# Shaping a nanobody against a DUF5667 domain

The binder covers a mostly helical surface on a DUF5667 domain-containing protein from the Parcubacteria group, where aliphatic and aromatic side chains lie among charged and polar ones.

Target sequence: MGEEIPNEERMIEQSEVIELLRTRGIDDPEVKEFVLKWTTQQETLATEAGTARASITFNISRSELYLAVGDKDGALQALEDARVQAHQEGEIELYNQIMIKMDEVEEK

Starting nanobody (VHH): QVQLQESGGGSVQAGGSLKLSCAASGRTFSELVMGWFRQAPGQDREFVATISLLGFTSYADSVKGRFTISRDNAKNTGYLQMNSLKPEDTAVYYCAAGQGFMFRSASFYDYWGQGTQVTVSS

Folding the sequences together gives this model.
Amino acid sequence: MGEEIPNEERMIEQSEVIELLRTRGIDDPEVKEFVLKWTTQQETLATEAGTARASITFNISRSELYLAVGDKDGALQALEDARVQAHQEGEIELYNQIMIKMDEVEEK
Amino acid sequence: QVQLQESGGGSVQAGGSLKLSCAASGRTFSELVMGWFRQAPGQDREFVATISLLGFTSYADSVKGRFTISRDNAKNTGYLQMNSLKPEDTAVYYCAAGQGFMFRSASFYDYWGQGTQVTVSS
Repeated sequence: MGEEIPNEERMIEQSEVIELLRTRGIDDPEVKEFVLKWTTQQETLATEAGTARASITFNISRSELYLAVGDKDGALQALEDARVQAHQEGEIELYNQIMIKMDEVEEK
Repeated sequence: QVQLQESGGGSVQAGGSLKLSCAASGRTFSELVMGWFRQAPGQDREFVATISLLGFTSYADSVKGRFTISRDNAKNTGYLQMNSLKPEDTAVYYCAAGQGFMFRSASFYDYWGQGTQVTVSS
């Protein structure tokens, strides 16, 4: 009984999505599809891992997409969510990295 | 393609609570990012909250800790629980839906409801 094997999609790198957002904009249908695909992959990875670290890392990644579309406030909110969770979970290295990133975003 | 209908608006005293609902029809709600926006008289429409397909959320600073966005995909319905309401929360609240990333700008959402009035008195 022959069924088509689902075509497995490669993992989209965040840098690819950010470059497309910056150069072609969100209204481009190809960019929209890349953003949808990347978002689905990242949310699925965070959910399947089921750890605080995965959720914190996803929120850091969300902040970069917000920055790519000029949403500084959205980026800071995502980083703040990540920072609060990192503090609550005792993720000290992530906490420090997030603080540095927030300072960088605020200086722009 | 998608119709959104808000409900649950009304008048409440400061410190009170309201729960807004957004019923979706015409397309599977579980495939959509959902958001709430609001517009007060004389002000620009502002972002309130958004929720992804898998339940990740983002909130405006002005409502974080007081408002909770949620969704029930089986009922094709989104919700906004509003607690500790303040007079500055008075606005028409709009439900919005879109595909992909949970952007916080109204321009990224494709589908909109008609709005429901929330009035918070001192």

Numbering runs sequentially along each chain, without an antibody scheme. At the start, the binder's CDR3 rests Phe101, Phe103 and Phe108 on a patch that includes target Ile26, Val35, Trp38, Leu65, Tyr66 and Val69, while CDR2 meets target Glu43.

All structures and binding changes here come from computer predictions, and none is measured. Each candidate is compared with the parent sequence, the best design up to that point.

## 1. E31D+Q99E

Is the E31D+Q99E candidate predicted to retain less affinity than the parent sequence?

Result: No, it holds more, and becomes the parent sequence. Neither position 31 in CDR1 nor position 99 in CDR3 touches the target steadily, before or after. The pair adds negative charge, but contacts do not explain the gain or show which mutation matters.

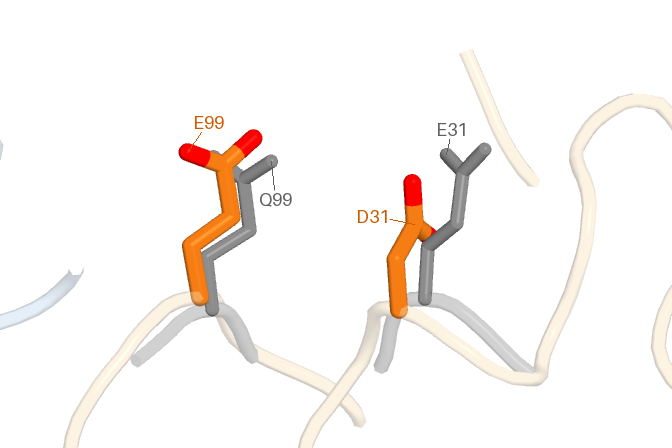
Q99E and E31D, with old side chains gray and new ones orange; target residues, blue in these close-ups, are too distant to draw. In every panel, a dashed line is a polar contact in that particular model; the discussion ignores those that don't recur across predictions.

## 2. F101Y

Does F101Y hurt predicted binding?

Result: Yes, badly, so the parent sequence stays. Phe101 in CDR3 sits against target Trp38, Arg62, Leu65 and Tyr66. Tyrosine gives up Trp38 and Tyr66, touching Thr39 and hydrogen-bonding to Glu43 instead. Elsewhere, binder Tyr59 and Arg104 lose hydrogen bonds, though other contacts form. The hydroxyl probably draws the ring out of a seat suited to a nonpolar group.

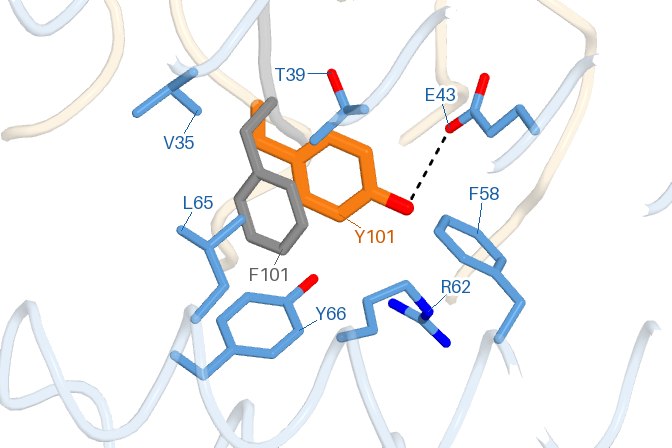
F101Y among target Thr39, Glu43, Arg62, Leu65 and Tyr66.

## 3. G100K

Is modelled binding preserved, improved or reduced following G100K?

Result: Sharply reduced, and the mutation is dropped. Gly100 in CDR3 only grazes target Leu36 and Thr39. With lysine, no reliable binding pose emerges. The loop may need glycine's small size or backbone freedom here.

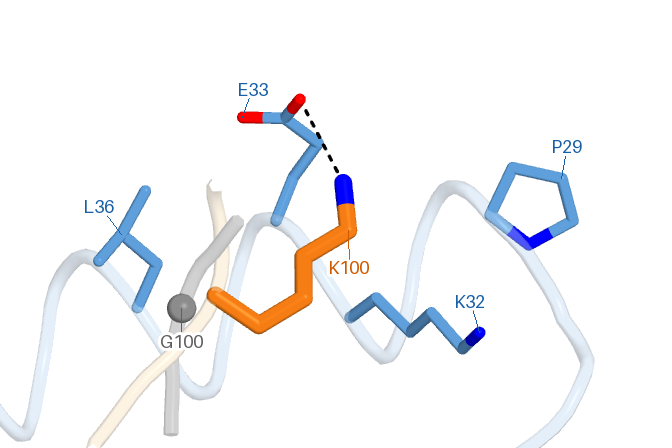
G100K near target Lys32, Glu33 and Leu36.

## 4. F101Y+D110E

Is F101Y+D110E expected to make the association less stable?

Result: Yes, much less stable, and the parent sequence stands. Beside the change at the packed Phe101, this lengthens CDR3's Asp110, which lightly brushes target Lys32. The complex cannot be placed with confidence. F101Y is costly alone, so little can be concluded about D110E.

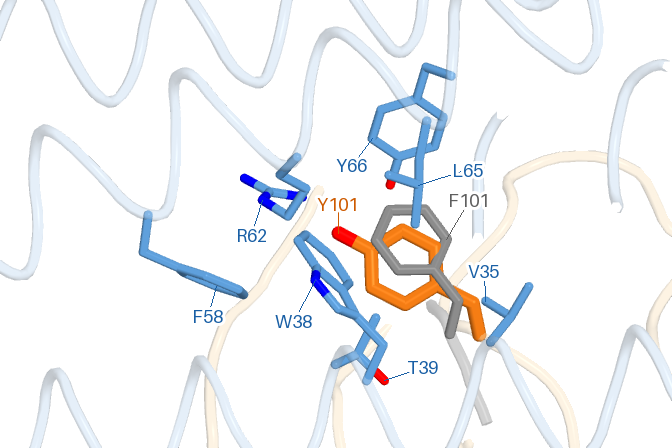
F101Y with target Trp38, Arg62, Leu65 and Tyr66.

## 5. L54Y+F56L+D110N

Which is predicted to bind more tightly, L54Y+F56L+D110N or the parent sequence?

Result: The parent sequence, by far. In CDR2, Leu54 lies against target Glu43 and hydrogen-bonds to it through the backbone, while Phe56 touches Glu43 and target Phe58. The mutations enlarge the first, remove the second's ring and neutralize Asp110 near target Lys32. No dependable pose results, and the three effects cannot be separated.

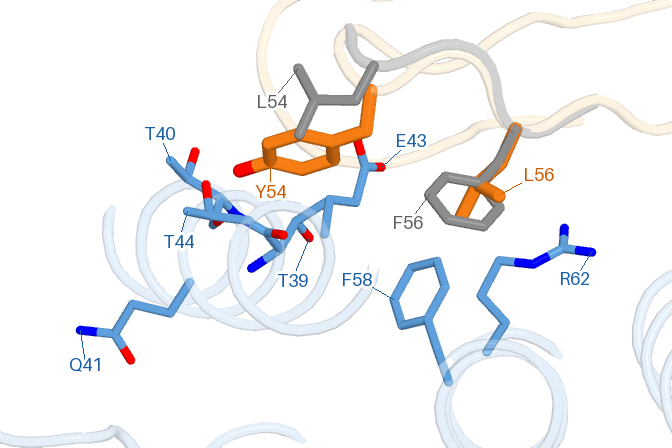
F56L and L54Y, laid onto the earlier design's pose, near target Glu43, Thr44 and Phe58.

## 6. Y59F+F101W

Does the Y59F+F101W candidate retain less predicted affinity than the parent sequence?

Result: Yes, far less, and it is set aside with no convincing pose. Tyr59 in CDR2 bonds to target Gln77 through its backbone, which phenylalanine could also do. Suspicion therefore falls on tryptophan being too bulky for Phe101's seat, though neither mutation is tested alone.

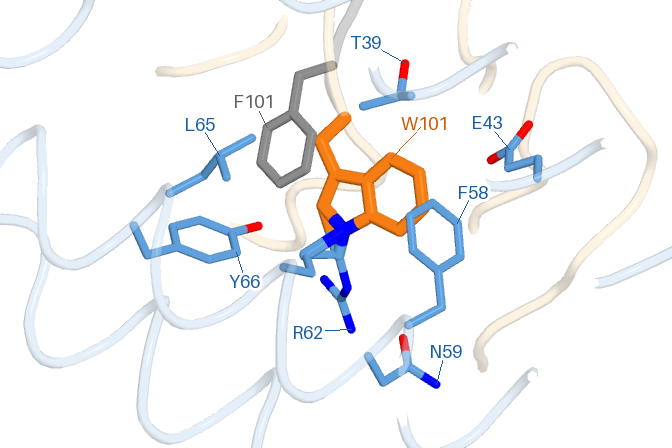
F101W beside target Phe58, Arg62, Leu65 and Tyr66.

## 7. F101D

Does F101D hurt binding in the model?

Result: Yes, severely, and Phe101 stays. Aspartate might seem a partner for target Arg62, but it removes the ring that also covers Trp38, Leu65 and Tyr66, and no trustworthy pose remains. Together with tyrosine and tryptophan, this suggests a site selective for both size and nonpolar character.

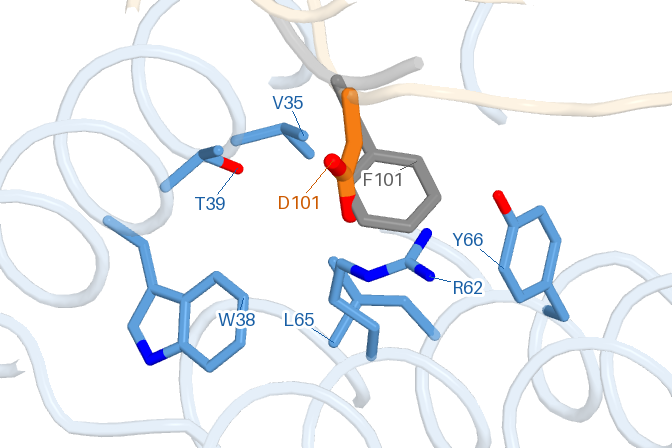
F101D among target Trp38, Arg62, Leu65 and Tyr66.

## 8. Y59F+G100K

Is predicted binding preserved, improved or reduced following Y59F+G100K?

Result: Greatly reduced, so neither mutation is kept. The parent's Tyr59 bond to target Gln77 and Gly100's light touch on Leu36 and Thr39 give way to an uncertain pose. G100K does this alone, leaving the effect of Y59F unresolved.

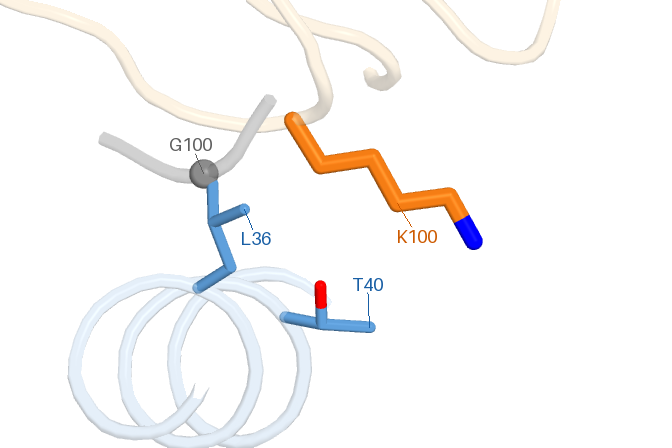
G100K near target Leu36 and Thr40.

## 9. S58N

Does S58N make the modelled association less stable?

Result: No, it becomes more stable, and S58N enters the parent sequence. Ser58 in CDR2 hydrogen-bonds only to target Gln77. Asparagine keeps that bond, adds others to Tyr66 and the Gly74 backbone, and nestles against Tyr66 and Gln77. Its longer amide, both donor and acceptor, seems to bridge partners serine cannot reach. Binder Thr57 also gains a backbone bond to target Arg62, and Phe101 reaches target Thr39.

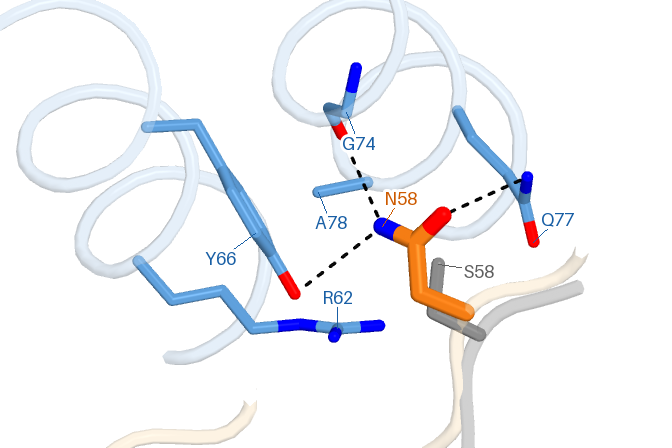
S58N with target Tyr66, Gly74 and Gln77.

## 10. G100E

Which is expected to bind more tightly, the G100E candidate or the parent sequence?

Result: The parent sequence, by a wide margin. Where glycine hardly meets the target, glutamate lies against target Lys32 and Val35 and forms a salt bridge with Lys32. These added contacts do not explain the loss. Since both charges fare poorly at position 100, the likelier problem is fitting a long side chain into this part of CDR3.

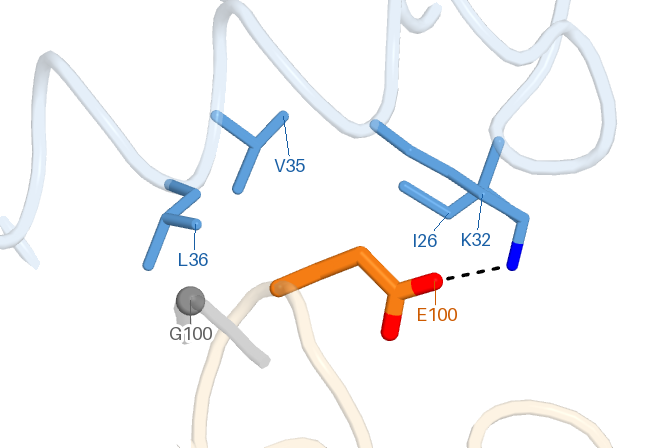
G100E beside target Lys32, Val35 and Leu36.

## 11. L54G

Is the L54G candidate predicted to retain less affinity than the parent sequence?

Result: No, it holds more, and L54G is carried forward. Glycine loses leucine's packing against target Glu43 but keeps the backbone hydrogen bond. A greasy side chain may offer little beside a carboxylate, and glycine may let CDR2 turn more easily.

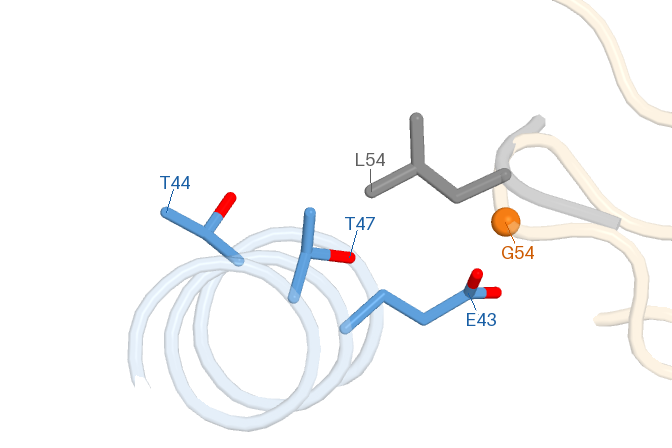
L54G near target Glu43, Thr44 and Thr47.

## 12. S52T+Y59K+R104N

Does S52T+Y59K+R104N hurt predicted binding?

Result: Yes, heavily, and the parent sequence stays. In CDR2, Ser52 hydrogen-bonds to target Glu43, and Tyr59 bonds to and leans on Gln77. In CDR3, Arg104 lies along target Tyr66, Asp73 and Gly74 and forms a salt bridge with Asp71. The candidate has no reliable pose. Losing arginine's reach and charge is a plausible cause, but is not isolated.

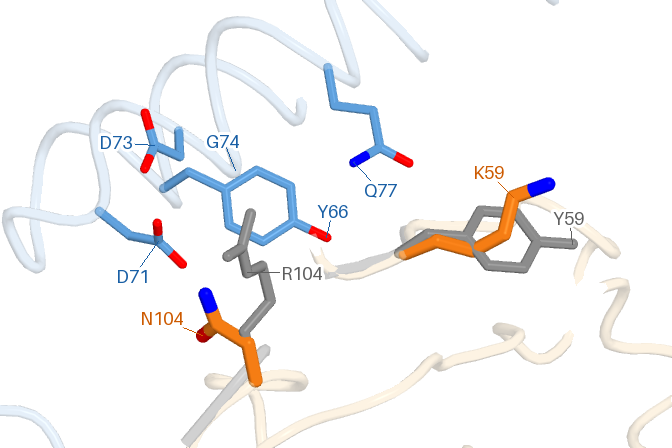
R104N and Y59K, laid onto the earlier design's pose, near target Tyr66, Asp71, Asp73 and Gln77.

## 13. S52P

Is computed binding preserved, improved or reduced following S52P?

Result: Strongly reduced, so Ser52 remains. Proline lacks a hydroxyl to bond with target Glu43 and restricts the backbone, and the pose becomes uncertain. Threonine, in the previous candidate, keeps a hydroxyl but adds bulk, so CDR2's shape may matter as much as the bond.

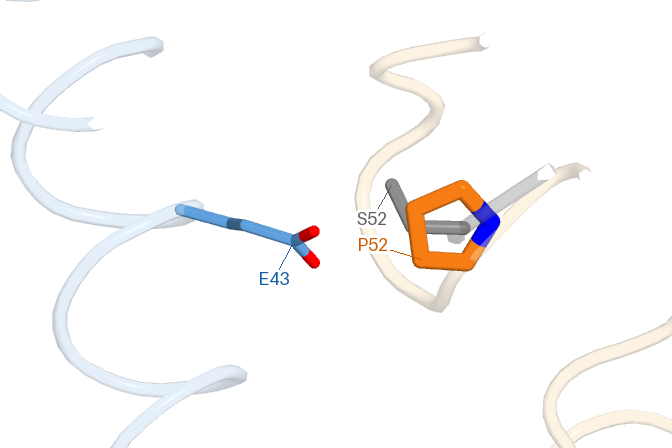
S52P beside target Glu43.

## 14. M34V

Is M34V expected to make the association less stable?

Result: No, stability is about the same, and the parent sequence is unchanged. Neither methionine nor valine at this CDR1 position makes steady contact with the target. Binder Arg104 gains packing against target Asp71, without evident benefit.

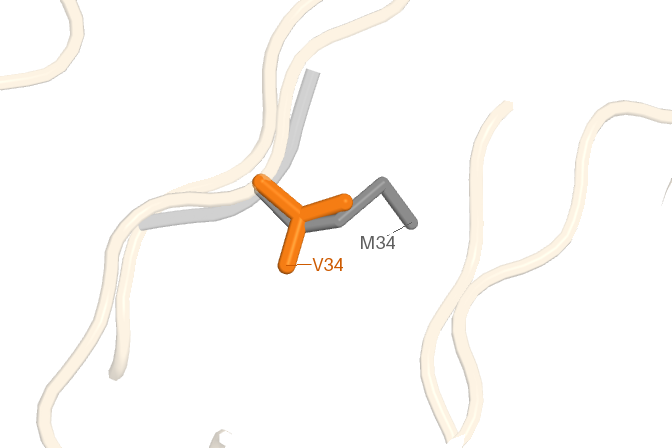
M34V, with no target residue close enough to draw.

## 15. F29L+L53P+F108Y

Which binds more tightly in the prediction, F29L+L53P+F108Y or the parent sequence?

Result: Neither; they look equivalent, and the parent sequence stays. Position 29 in CDR1 still has no steady contact, and proline at 53 in CDR2 skims target Glu43 as leucine does. Tyrosine at 108 in CDR3 keeps phenylalanine's contact with target Ile26, suggesting that this site has room for a hydroxyl.

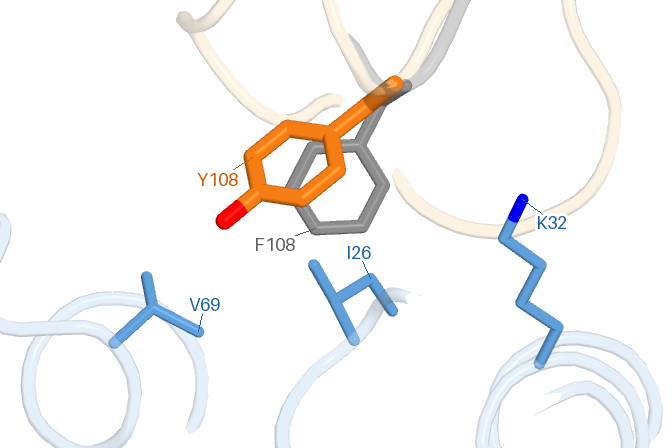
F108Y with target Ile26, Lys32 and Val69.

## 16. Y59N

Does the Y59N candidate retain less modelled affinity than the parent sequence?

Result: No, it retains about the same, and is not adopted. Asparagine keeps the backbone bond to target Gln77 and trades ring packing for another hydrogen bond to it. Binder Lys64 loses its contact with Gln77. The aromatic ring at 59 appears dispensable when a polar contact replaces it.

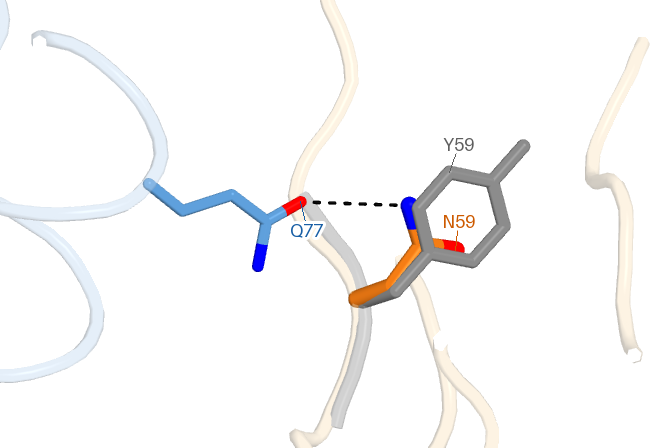
Y59N beside target Gln77.

## 17. L53I+N58R+M102V

Does L53I+N58R+M102V hurt predicted binding?

Result: Yes, considerably, and all three mutations are discarded. Leu53 has only a glancing contact with target Glu43, but Asn58 bonds to target Tyr66, Gly74 and Gln77, and CDR3's Met102 rests on Arg62 with a backbone bond to Tyr66. No credible pose is found. Arginine may be too long for asparagine's network, though the other mutations could contribute.

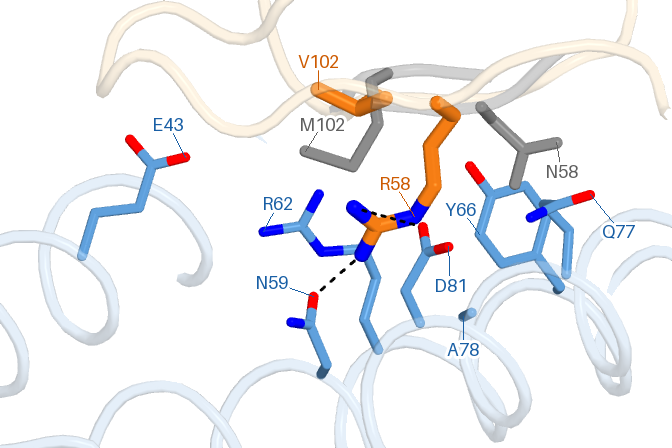
N58R and M102V near target Arg62, Tyr66, Gln77 and Asp81.

## 18. G98V+M102P+F108Y

Is predicted binding preserved, improved or reduced following G98V+M102P+F108Y?

Result: Improved, and this candidate becomes the parent sequence. All three mutations lie in CDR3. Val98 just reaches target Lys32, where glycine has no steady contact. Pro102 gives up methionine's packing on target Arg62 but keeps the backbone bond to Tyr66, and may stiffen the loop. Tyr108 keeps target Ile26 and adds packing and a backbone bond to Lys32.

The wider interface shifts too. Binder Phe56 leaves target Phe58 for Tyr66 and Ala78, Phe103 reaches target Leu21, and Ser52 and Gly54 lose their bonds to target Glu43. No single mutation can take the credit, and F108Y also appears in the neutral candidate 15.

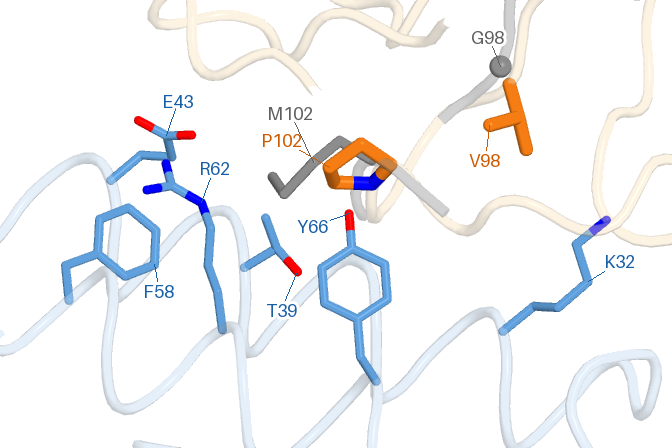
M102P and G98V with target Lys32, Arg62 and Tyr66.

## 19. S105A

Does S105A make the computed association less stable?

Result: No, stability is essentially unchanged, and Ser105 stays. Serine and alanine at this CDR3 position both make only faint contact with target Ile26, so the hydroxyl seems to contribute little.

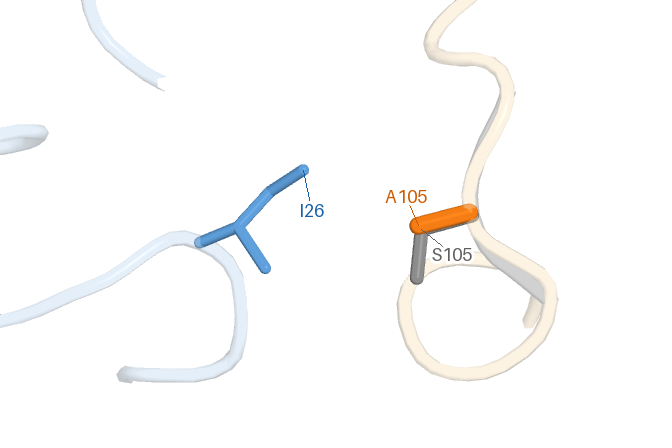
S105A near target Ile26.

## The resulting design

Candidate 18 is the best overall, carrying E31D+L54G+S58N+G98V+Q99E+M102P+F108Y. It is predicted to bind far better than the starting nanobody, with a confidently modelled interface.

Final sequence: QVQLQESGGGSVQAGGSLKLSCAASGRTFSDLVMGWFRQAPGQDREFVATISLGGFTNYADSVKGRFTISRDNAKNTGYLQMNSLKPEDTAVYYCAAVEGFPFRSASYYDYWGQGTQVTVSS

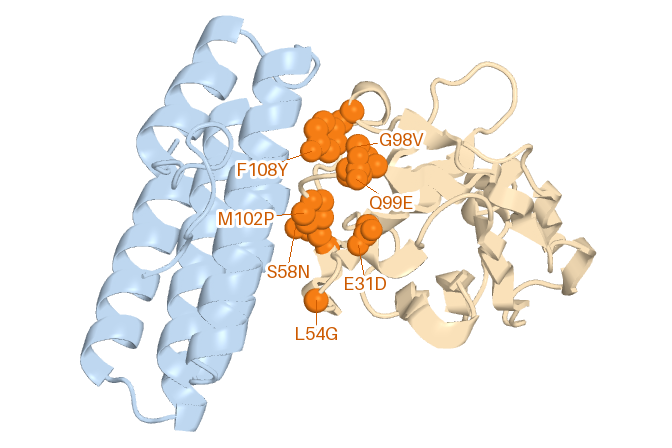
The final complex, with the target pale blue, the binder pale orange and side chains that differ from the start as orange spheres.

## What does this target want from a binder?

The predictions favor an aromatic core in CDR3. Phe101 fits against target Trp38, Arg62, Leu65 and Tyr66, while Phe103, never mutated here, covers Leu21, Ile26, Val35, Leu65, Tyr66 and Val69. Between them, Pro102 supplies a backbone bond to target Tyr66. Binder Tyr108 and Phe56 add rings on either side, against target Ile26 and Lys32 and against Arg62, Tyr66 and Ala78, respectively.

Around that core, the predictions favor well-placed polar groups. The clearest is binder Asn58, linking target Tyr66, Gly74 and Gln77, beside a backbone bond from position 59 to Gln77. The final model also pairs binder Arg104 with target Asp71, Asp110 with target Lys32 and Ser107 with target Asp27, although their individual worth is untested. Binder Asp61 remains close to the like-charged target Asp73.

The predictions also favor glycine at binder positions 54 and 100. They argue against proline at 52, polar or bulkier replacements for Phe101, and long charged side chains at 100, even one that gains a salt bridge.